Target, an archaeal dCTP deaminase: MLSDSTILELIKNGKLVIENFIEDNITPNGYDVRVDEIFVEGLNNTFNIGSKKFFIVSTVEYFKFPEDIAGQIWLRTTWARKGIITGAGLIDAGFEGKLNIMSFNSSEKDLRIERGERYAQVIFIRLDKKPILPYGKRSGHYFGQSGIIR

Starting nanobody: EVQLVESGGGVVQPGGSLRLSCAASGFIFSLKSMYWYRQAAGIERELIASIDSGGTTLYVDSVKGRFTISRDNSENTMYLQMNSLRAEDTGLYYCASYEPNLELWVGGTKRYWGQGTLVTVSS

Here is the predicted structure of the unmutated complex.
């Protein structure tokens, strides 16, 4: 698990890219991502989450992970205490994109989440070695396979 | 096919104004967030403003109060009104949209770019 000093070094040298990065969102061992969009049943533009509704949070941040770093997503306690449950979030090494965080309102109340609020912490995990990506690209053997026990 | 086409760039003096347009096709515009990025020479593209499908806006500090993002869903067009332009606003301006993969626990995102429109602020 990478500390703030290593995360900041990787950003500075361009090996980890976090577009729309806010330095104040760095934690001792991760980075707090912010809400951009919320999808309820595939529909955009709703920030009111009904009781017992599945929803997806898309992040403001756009990531480019290096090939030797994976990530994990941990919901902030602010939302967990209100009854939000997230699915386990593994970010494969070499991932590129905004995060889409699968979520569920387990409470008996409608919840409101504002655009720009910190939602979850991403932690960063260095692989022991780079994956065999160049080899897998030759034949499409890598297609649809992560190779990681989830 | 998703297409994004920027227009309205040009040369302007400091303190001047420009209005950029982004014409969009290939998706349901009224349901999507839209984004303006800027790229100065030697610098990575940076987000400067965004507007969601409901009209809620987000700006970076360097453009707050000077730039206004807006959208016209009937014309599938997003705008950026740029006032009080400064030399540091010079660069290529790109509109962007995203297509998330919502079928995965941690879905990837497809990002679409326009070709960019050049804004030059010089005396």
């Amino acid at each position: 698990m990478l500390s703030d000093s290593t995360i900041l070094e990787l950003i500075k040298n361009g090996k980890l890219v976090i577009e729309n990065f806010i330095e104040d969102n760095i934690t001792p061992n991760g980075y707090d991502v912010r809400v951009d969009e919320i999808f309820v049943e595939g529909l955009n533009n709703t920030f009111n989450i009904g009781s017992k509704k599945f929803f997806i949070v898309s992040t403001v941040e756009y990531f480019k992970f290096p090939e030797d770093i994976a990530g994990q997503i941990w919901l902030r306690t602010t939302w967990a205490r209100k009854g939000i449950i997230t699915g386990a979030g593994l970010i494969d090494a070499g991932f590129e994109g905004k995060l889409n965080i699968m979520s569920f309102n387990s409470s008996e109340k409608d919840l409101r989440i504002e655009r720009g609020e910190r939602y979850a912490q991403v932690i960063f995990i260095r692989l022991d070695k780079k994956p065999i990506l160049p080899y897998g690209k030759r034949s499409g053997h890598y297609f649809g396979q992560s190779g990681i026990i989830r | 096919e998703v297409q994004l086409v920027e227009s309205g760039g040009g040369v302007v003096q400091p303190g001047g104004s420009l209005r950029l347009s982004c014409a969009a096709s290939g998706f349901i515009f009224s349901l999507k967030s839209m984004y303006w990025y800027r790229q100065a020479a030697g610098i990575e593209r940076e987000l400067i403003a965004s507007i969601d499908s409901g009209g809620t806006t987000l700006y970076v500090d360097s453009v707050k109060g000077r730039f206004t993002i807006s959208r016209d869903n009937s014309e599938n067009t997003m705008y950026l009104q740029m006032n009080s332009l400064r030399a540091e606003d010079t660069g290529l301006y790109y509109c962007a949209s995203y297509e998330p993969n919502l079928e995965l626990w941690v879905g990837g995102t497809k990002r679409y770019w326009g070709q960019g429109t050049l804004v030059t602020v010089s005396s």

The site lies across target strands and loops. The binder's CDR1 and CDR2 meet a polar patch formed by target D36, E37, N44 and R115, while CDR3 reaches target F39, I56, Y62, F95 and M102. Nothing here is measured in a lab: all structures and outcomes are computed. Each design is made from and compared with the template, the best design so far.

## Design 1: position 51

Binder I51, in CDR2, only grazes target R115. What follows from I to V at position 51?

Result: The ranking hardly moves, and the template stays. Valine grazes the same arginine, so the missing methyl group probably contributes little.

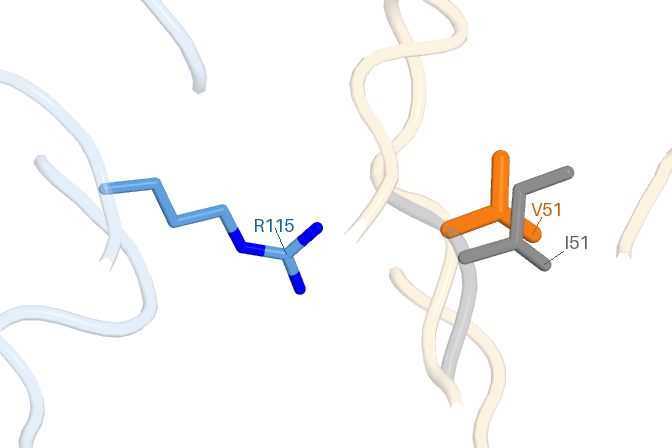
I to V at position 51 beside target R115, with the old side chain gray, the new one orange and target residues blue. Here and below, any dashes link polar atoms that lie close in one sampled model; the text follows the consensus of the predictions, so the two can differ.

## Design 2: positions 102 and 109

In CDR3, L102 rests against target F39 and I56, and T109 hydrogen-bonds to the backbone of target K98. How do L to R at position 102 and T to S at position 109 fare?

Result: A large predicted loss, with no reliable placement of the binder. Putting a charge on a hydrophobic patch is a plausible cause, but the two mutations cannot be separated.

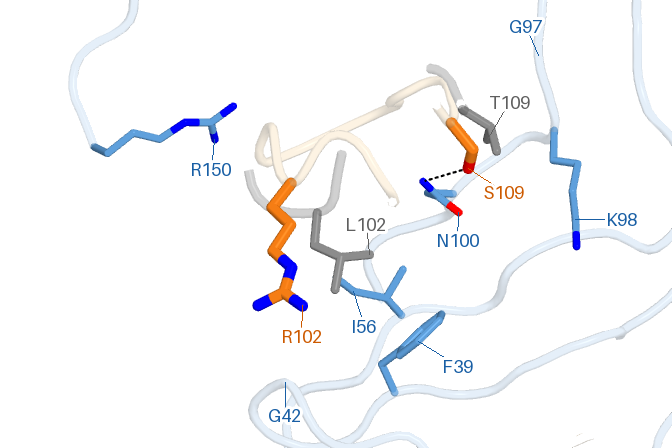
L to R at position 102 and T to S at position 109, with target F39, I56 and K98.

## Design 3: positions 56 and 106

In CDR2, T56 makes a backbone hydrogen bond to target R115; in CDR3, V106 lies against target I73, G89 and F95. What happens with T to S at position 56 and V to S at position 106?

Result: This is a better predicted binder and becomes the template. S56 keeps the backbone bond, while S106 only brushes target L90, F95 and Y135. These contacts do not explain the gain, and neither mutation can be credited alone.

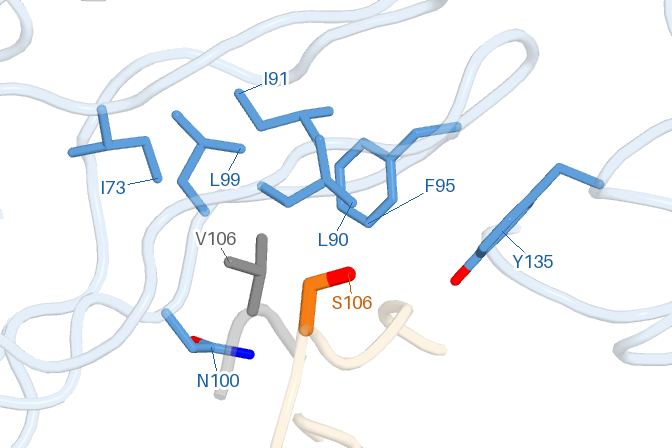
V to S at position 106, with target I73, L90, F95 and Y135.

## Design 4: positions 102 and 107

In the template's CDR3, L102 leans on target I56, and G107 skims target F95, K98, N100 and Y135. What do L to V at position 102 and G to A at position 107 do?

Result: The design ranks worse, and the binder shifts. V102 has no lasting contact, and A107 only skims target K98 and N100. Valine may be too short for the patch, or alanine may restrict a turn that glycine allows.

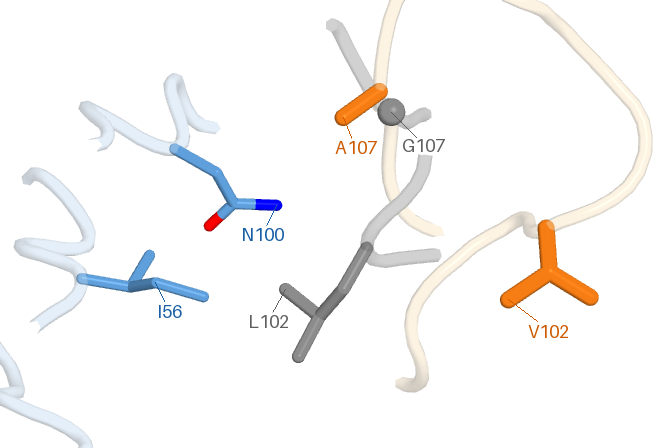
L to V at position 102 and G to A at position 107, with target I56 and N100.

## Design 5: positions 98 and 106

CDR3's Y98 lies against target Y62 and K98, while S106 lightly touches target L90, F95 and Y135. Where do Y to R at position 98 and S to G at position 106 lead?

Result: The calculation strongly disfavors the pair and gives no trustworthy complex. Arginine may sacrifice aromatic packing and repel target K98, though glycine could also loosen the loop.

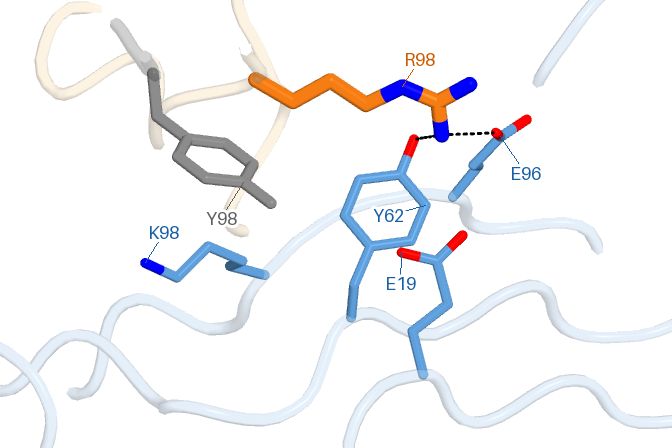
Y to R at position 98, with target E19, Y62, E96 and K98.

## Design 6: positions 54 and 111

CDR2's G54 just reaches target N45. CDR3's R111 forms a salt bridge with target E19 and rests on target Y62, near the like charge of K64. What of G to D at position 54 with R to K at position 111?

Result: This is a far poorer predicted binder, and its placement is uncertain. Lysine keeps the charge but lacks arginine's flat guanidinium group, which may matter here. Aspartate could equally strain CDR2.

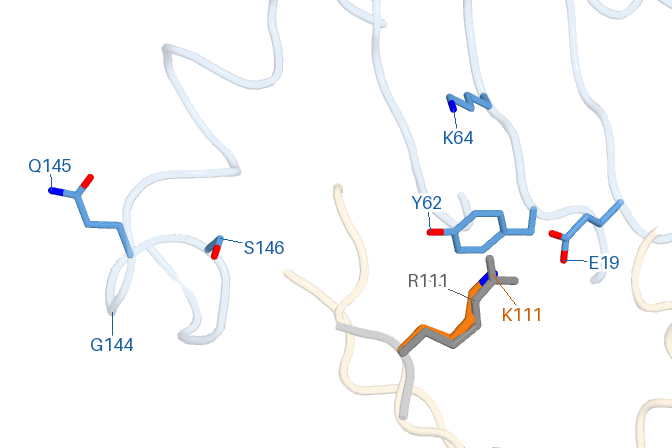
R to K at position 111, with target E19, Y62 and K64.

## Design 7: position 105

W105, in CDR3, sits against target A88. How does W to L at position 105 compare?

Result: It ranks about level, so tryptophan stays. Leucine contacts target M102; elsewhere, binder Y35 gains a hydrogen bond to target E37 and binder S53 loses one to target N45. A smaller hydrophobic side chain apparently suffices.

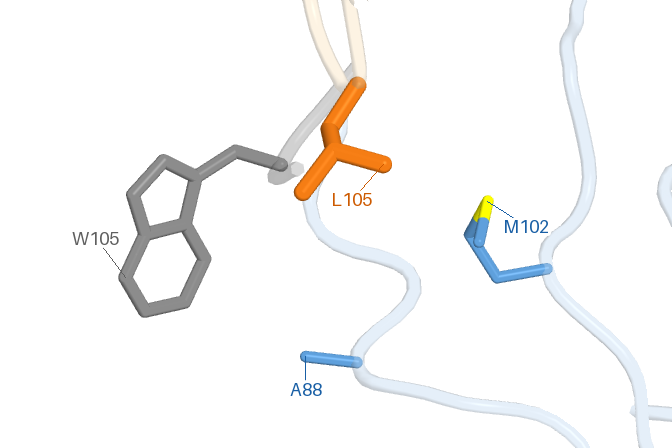
W to L at position 105, with target A88 and M102.

## Design 8: position 100

CDR3's P100 makes only glancing contact with target F39 and N100. What does P to H at position 100 bring?

Result: A predicted gain, and a new template. Histidine hydrogen-bonds to target E37 and N100 and presses against target F39 and K98, while binder Y35 adds a bond to E37. A ring that both packs and hydrogen-bonds seems to suit this mixed surface.

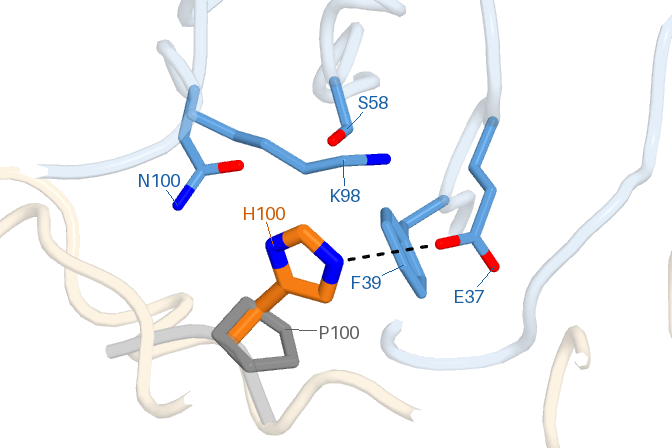
P to H at position 100, with target E37, F39, K98 and N100.

## Design 9: positions 53 and 103

CDR2's S53 hydrogen-bonds to target N44, whereas CDR3's E103 has no consistent partner. How do S to A at position 53 and E to S at position 103 rank?

Result: About even with the template, and neither is kept. Alanine loses the bond and merely grazes target N45, while S103 stays free. That bond may be dispensable, unless the mutations offset each other.

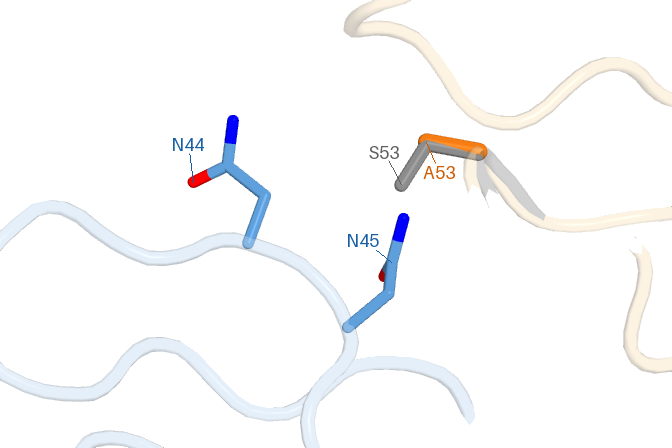
S to A at position 53, with target N44 and N45.

## Design 10: position 104

L104, in CDR3, brushes target M102. What comes of L to Y at position 104?

Result: The prediction is essentially unchanged, and the template stands. Tyrosine finds no stable contact, although binder L102 now meets target N100. This side chain appears peripheral.

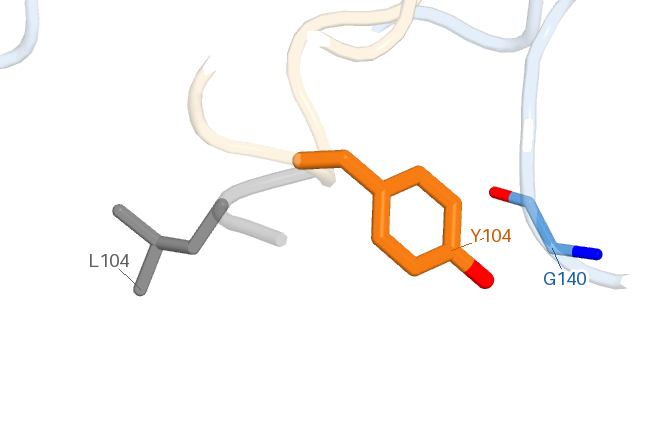
L to Y at position 104 with target G140, the old binder laid onto the new pose.

## Design 11: position 103

CDR3's E103 has no regular contact with the target. What about E to Y at position 103?

Result: The calculation has no real preference, so glutamate remains. Tyrosine is similarly unengaged, though binder S106 gains a hydrogen bond to the backbone of target L90. Lacking a partner, position 103 seems tolerant.

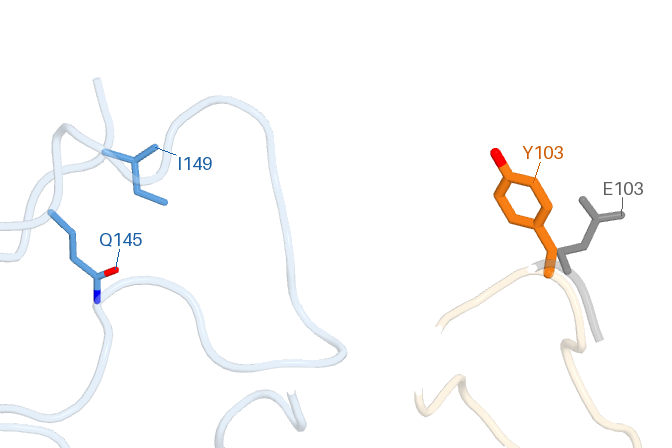
E to Y at position 103, with target Q145 and I149.

## Design 12: position 33

In CDR1, S33 sits against target E37 and hydrogen-bonds to it. How does S to H at position 33 fare?

Result: It is a poorer predicted binder. Histidine still touches E37 but loses the bond, and binder framework residue L47 loses a backbone hydrogen bond to target N20. The ring probably cannot match serine's close fit.

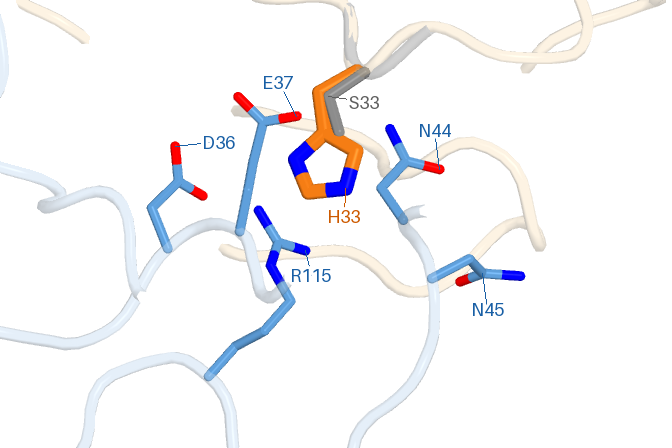
S to H at position 33, with target D36, E37 and N44.

## Design 13: position 52

D52, in CDR2, lightly touches target F47 and R115. What follows from D to T at position 52?

Result: The calculation favors it, and it becomes the template. Threonine settles against both residues, and binder S53 gains a hydrogen bond to the backbone of target N44. A neutral, methyl-bearing side chain likely suits the phenyl ring better than a carboxylate does, despite the nearby arginine.

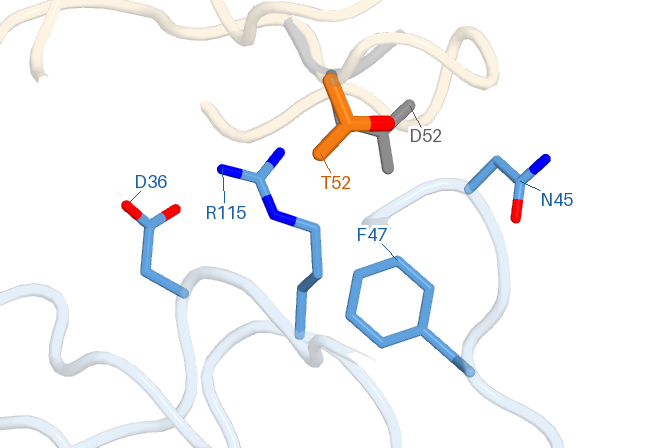
D to T at position 52, with target F47 and R115.

## Design 14: positions 56 and 101

CDR2's S56 and CDR3's N101 make backbone hydrogen bonds to target R115 and N100, respectively. What do S to T at position 56 and N to D at position 101 do?

Result: There is no clear predicted change, and the template is retained. Threonine keeps its bond and adds packing against target F47 and R115, while aspartate only skims target N100 and Y142. The effects may cancel, or both may be small.

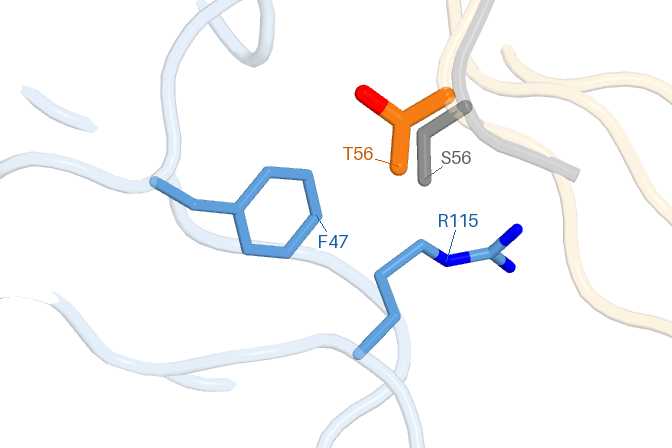
S to T at position 56, with target F47 and R115.

## Design 15: positions 33 and 56

CDR1's S33 hydrogen-bonds to target E37, and CDR2's S56 has its backbone bond to target R115. What happens with S to Y at position 33 and S to G at position 56?

Result: The design ranks far worse and yields no dependable pose. Crowding at position 33 would fit the histidine result, but added flexibility from glycine may contribute.

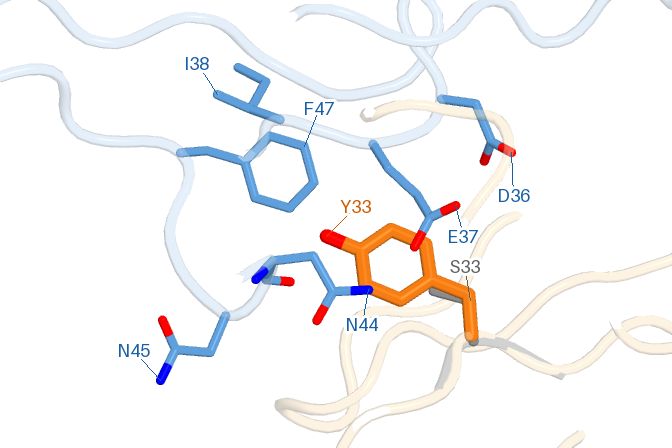
S to Y at position 33, laid onto the earlier design's pose, with target D36, E37, N44 and F47.

## What this target wants

The best overall is design 13: EVQLVESGGGVVQPGGSLRLSCAASGFIFSLKSMYWYRQAAGIERELIASITSGGSTLYVDSVKGRFTISRDNSENTMYLQMNSLRAEDTGLYYCASYEHNLELWSGGTKRYWGQGTLVTVSS

It carries D to T at position 52, T to S at position 56, P to H at position 100 and V to S at position 106. It ranks far better than the start, and its interface is modelled with moderate confidence.

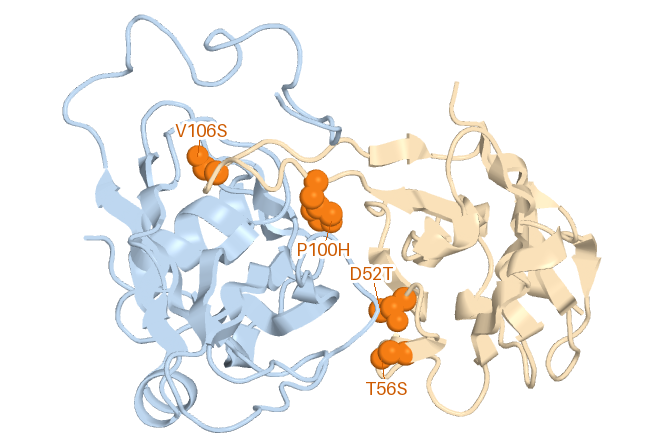
The final complex, target pale blue and binder pale orange, with side chains that differ from the start as orange spheres.

The predictions favor a binder that surrounds target E37 with hydrogen bonds from a small S33, Y35 and H100, whose ring also meets target F39. Beside target F47 and R115, they prefer threonine to aspartate at position 52.

In CDR3, they favor keeping aromatic Y98 on target Y62, hydrophobic L102 on target F39 and I56, and R111 paired with target E19, although this evidence comes from double mutations. Binder positions 51, 103, 104 and 105 tolerate the replacements tried. The calculation argues against bulk at position 33 and, less certainly, against arginine at 98 or 102, a shorter side chain at 102, and lysine at 111.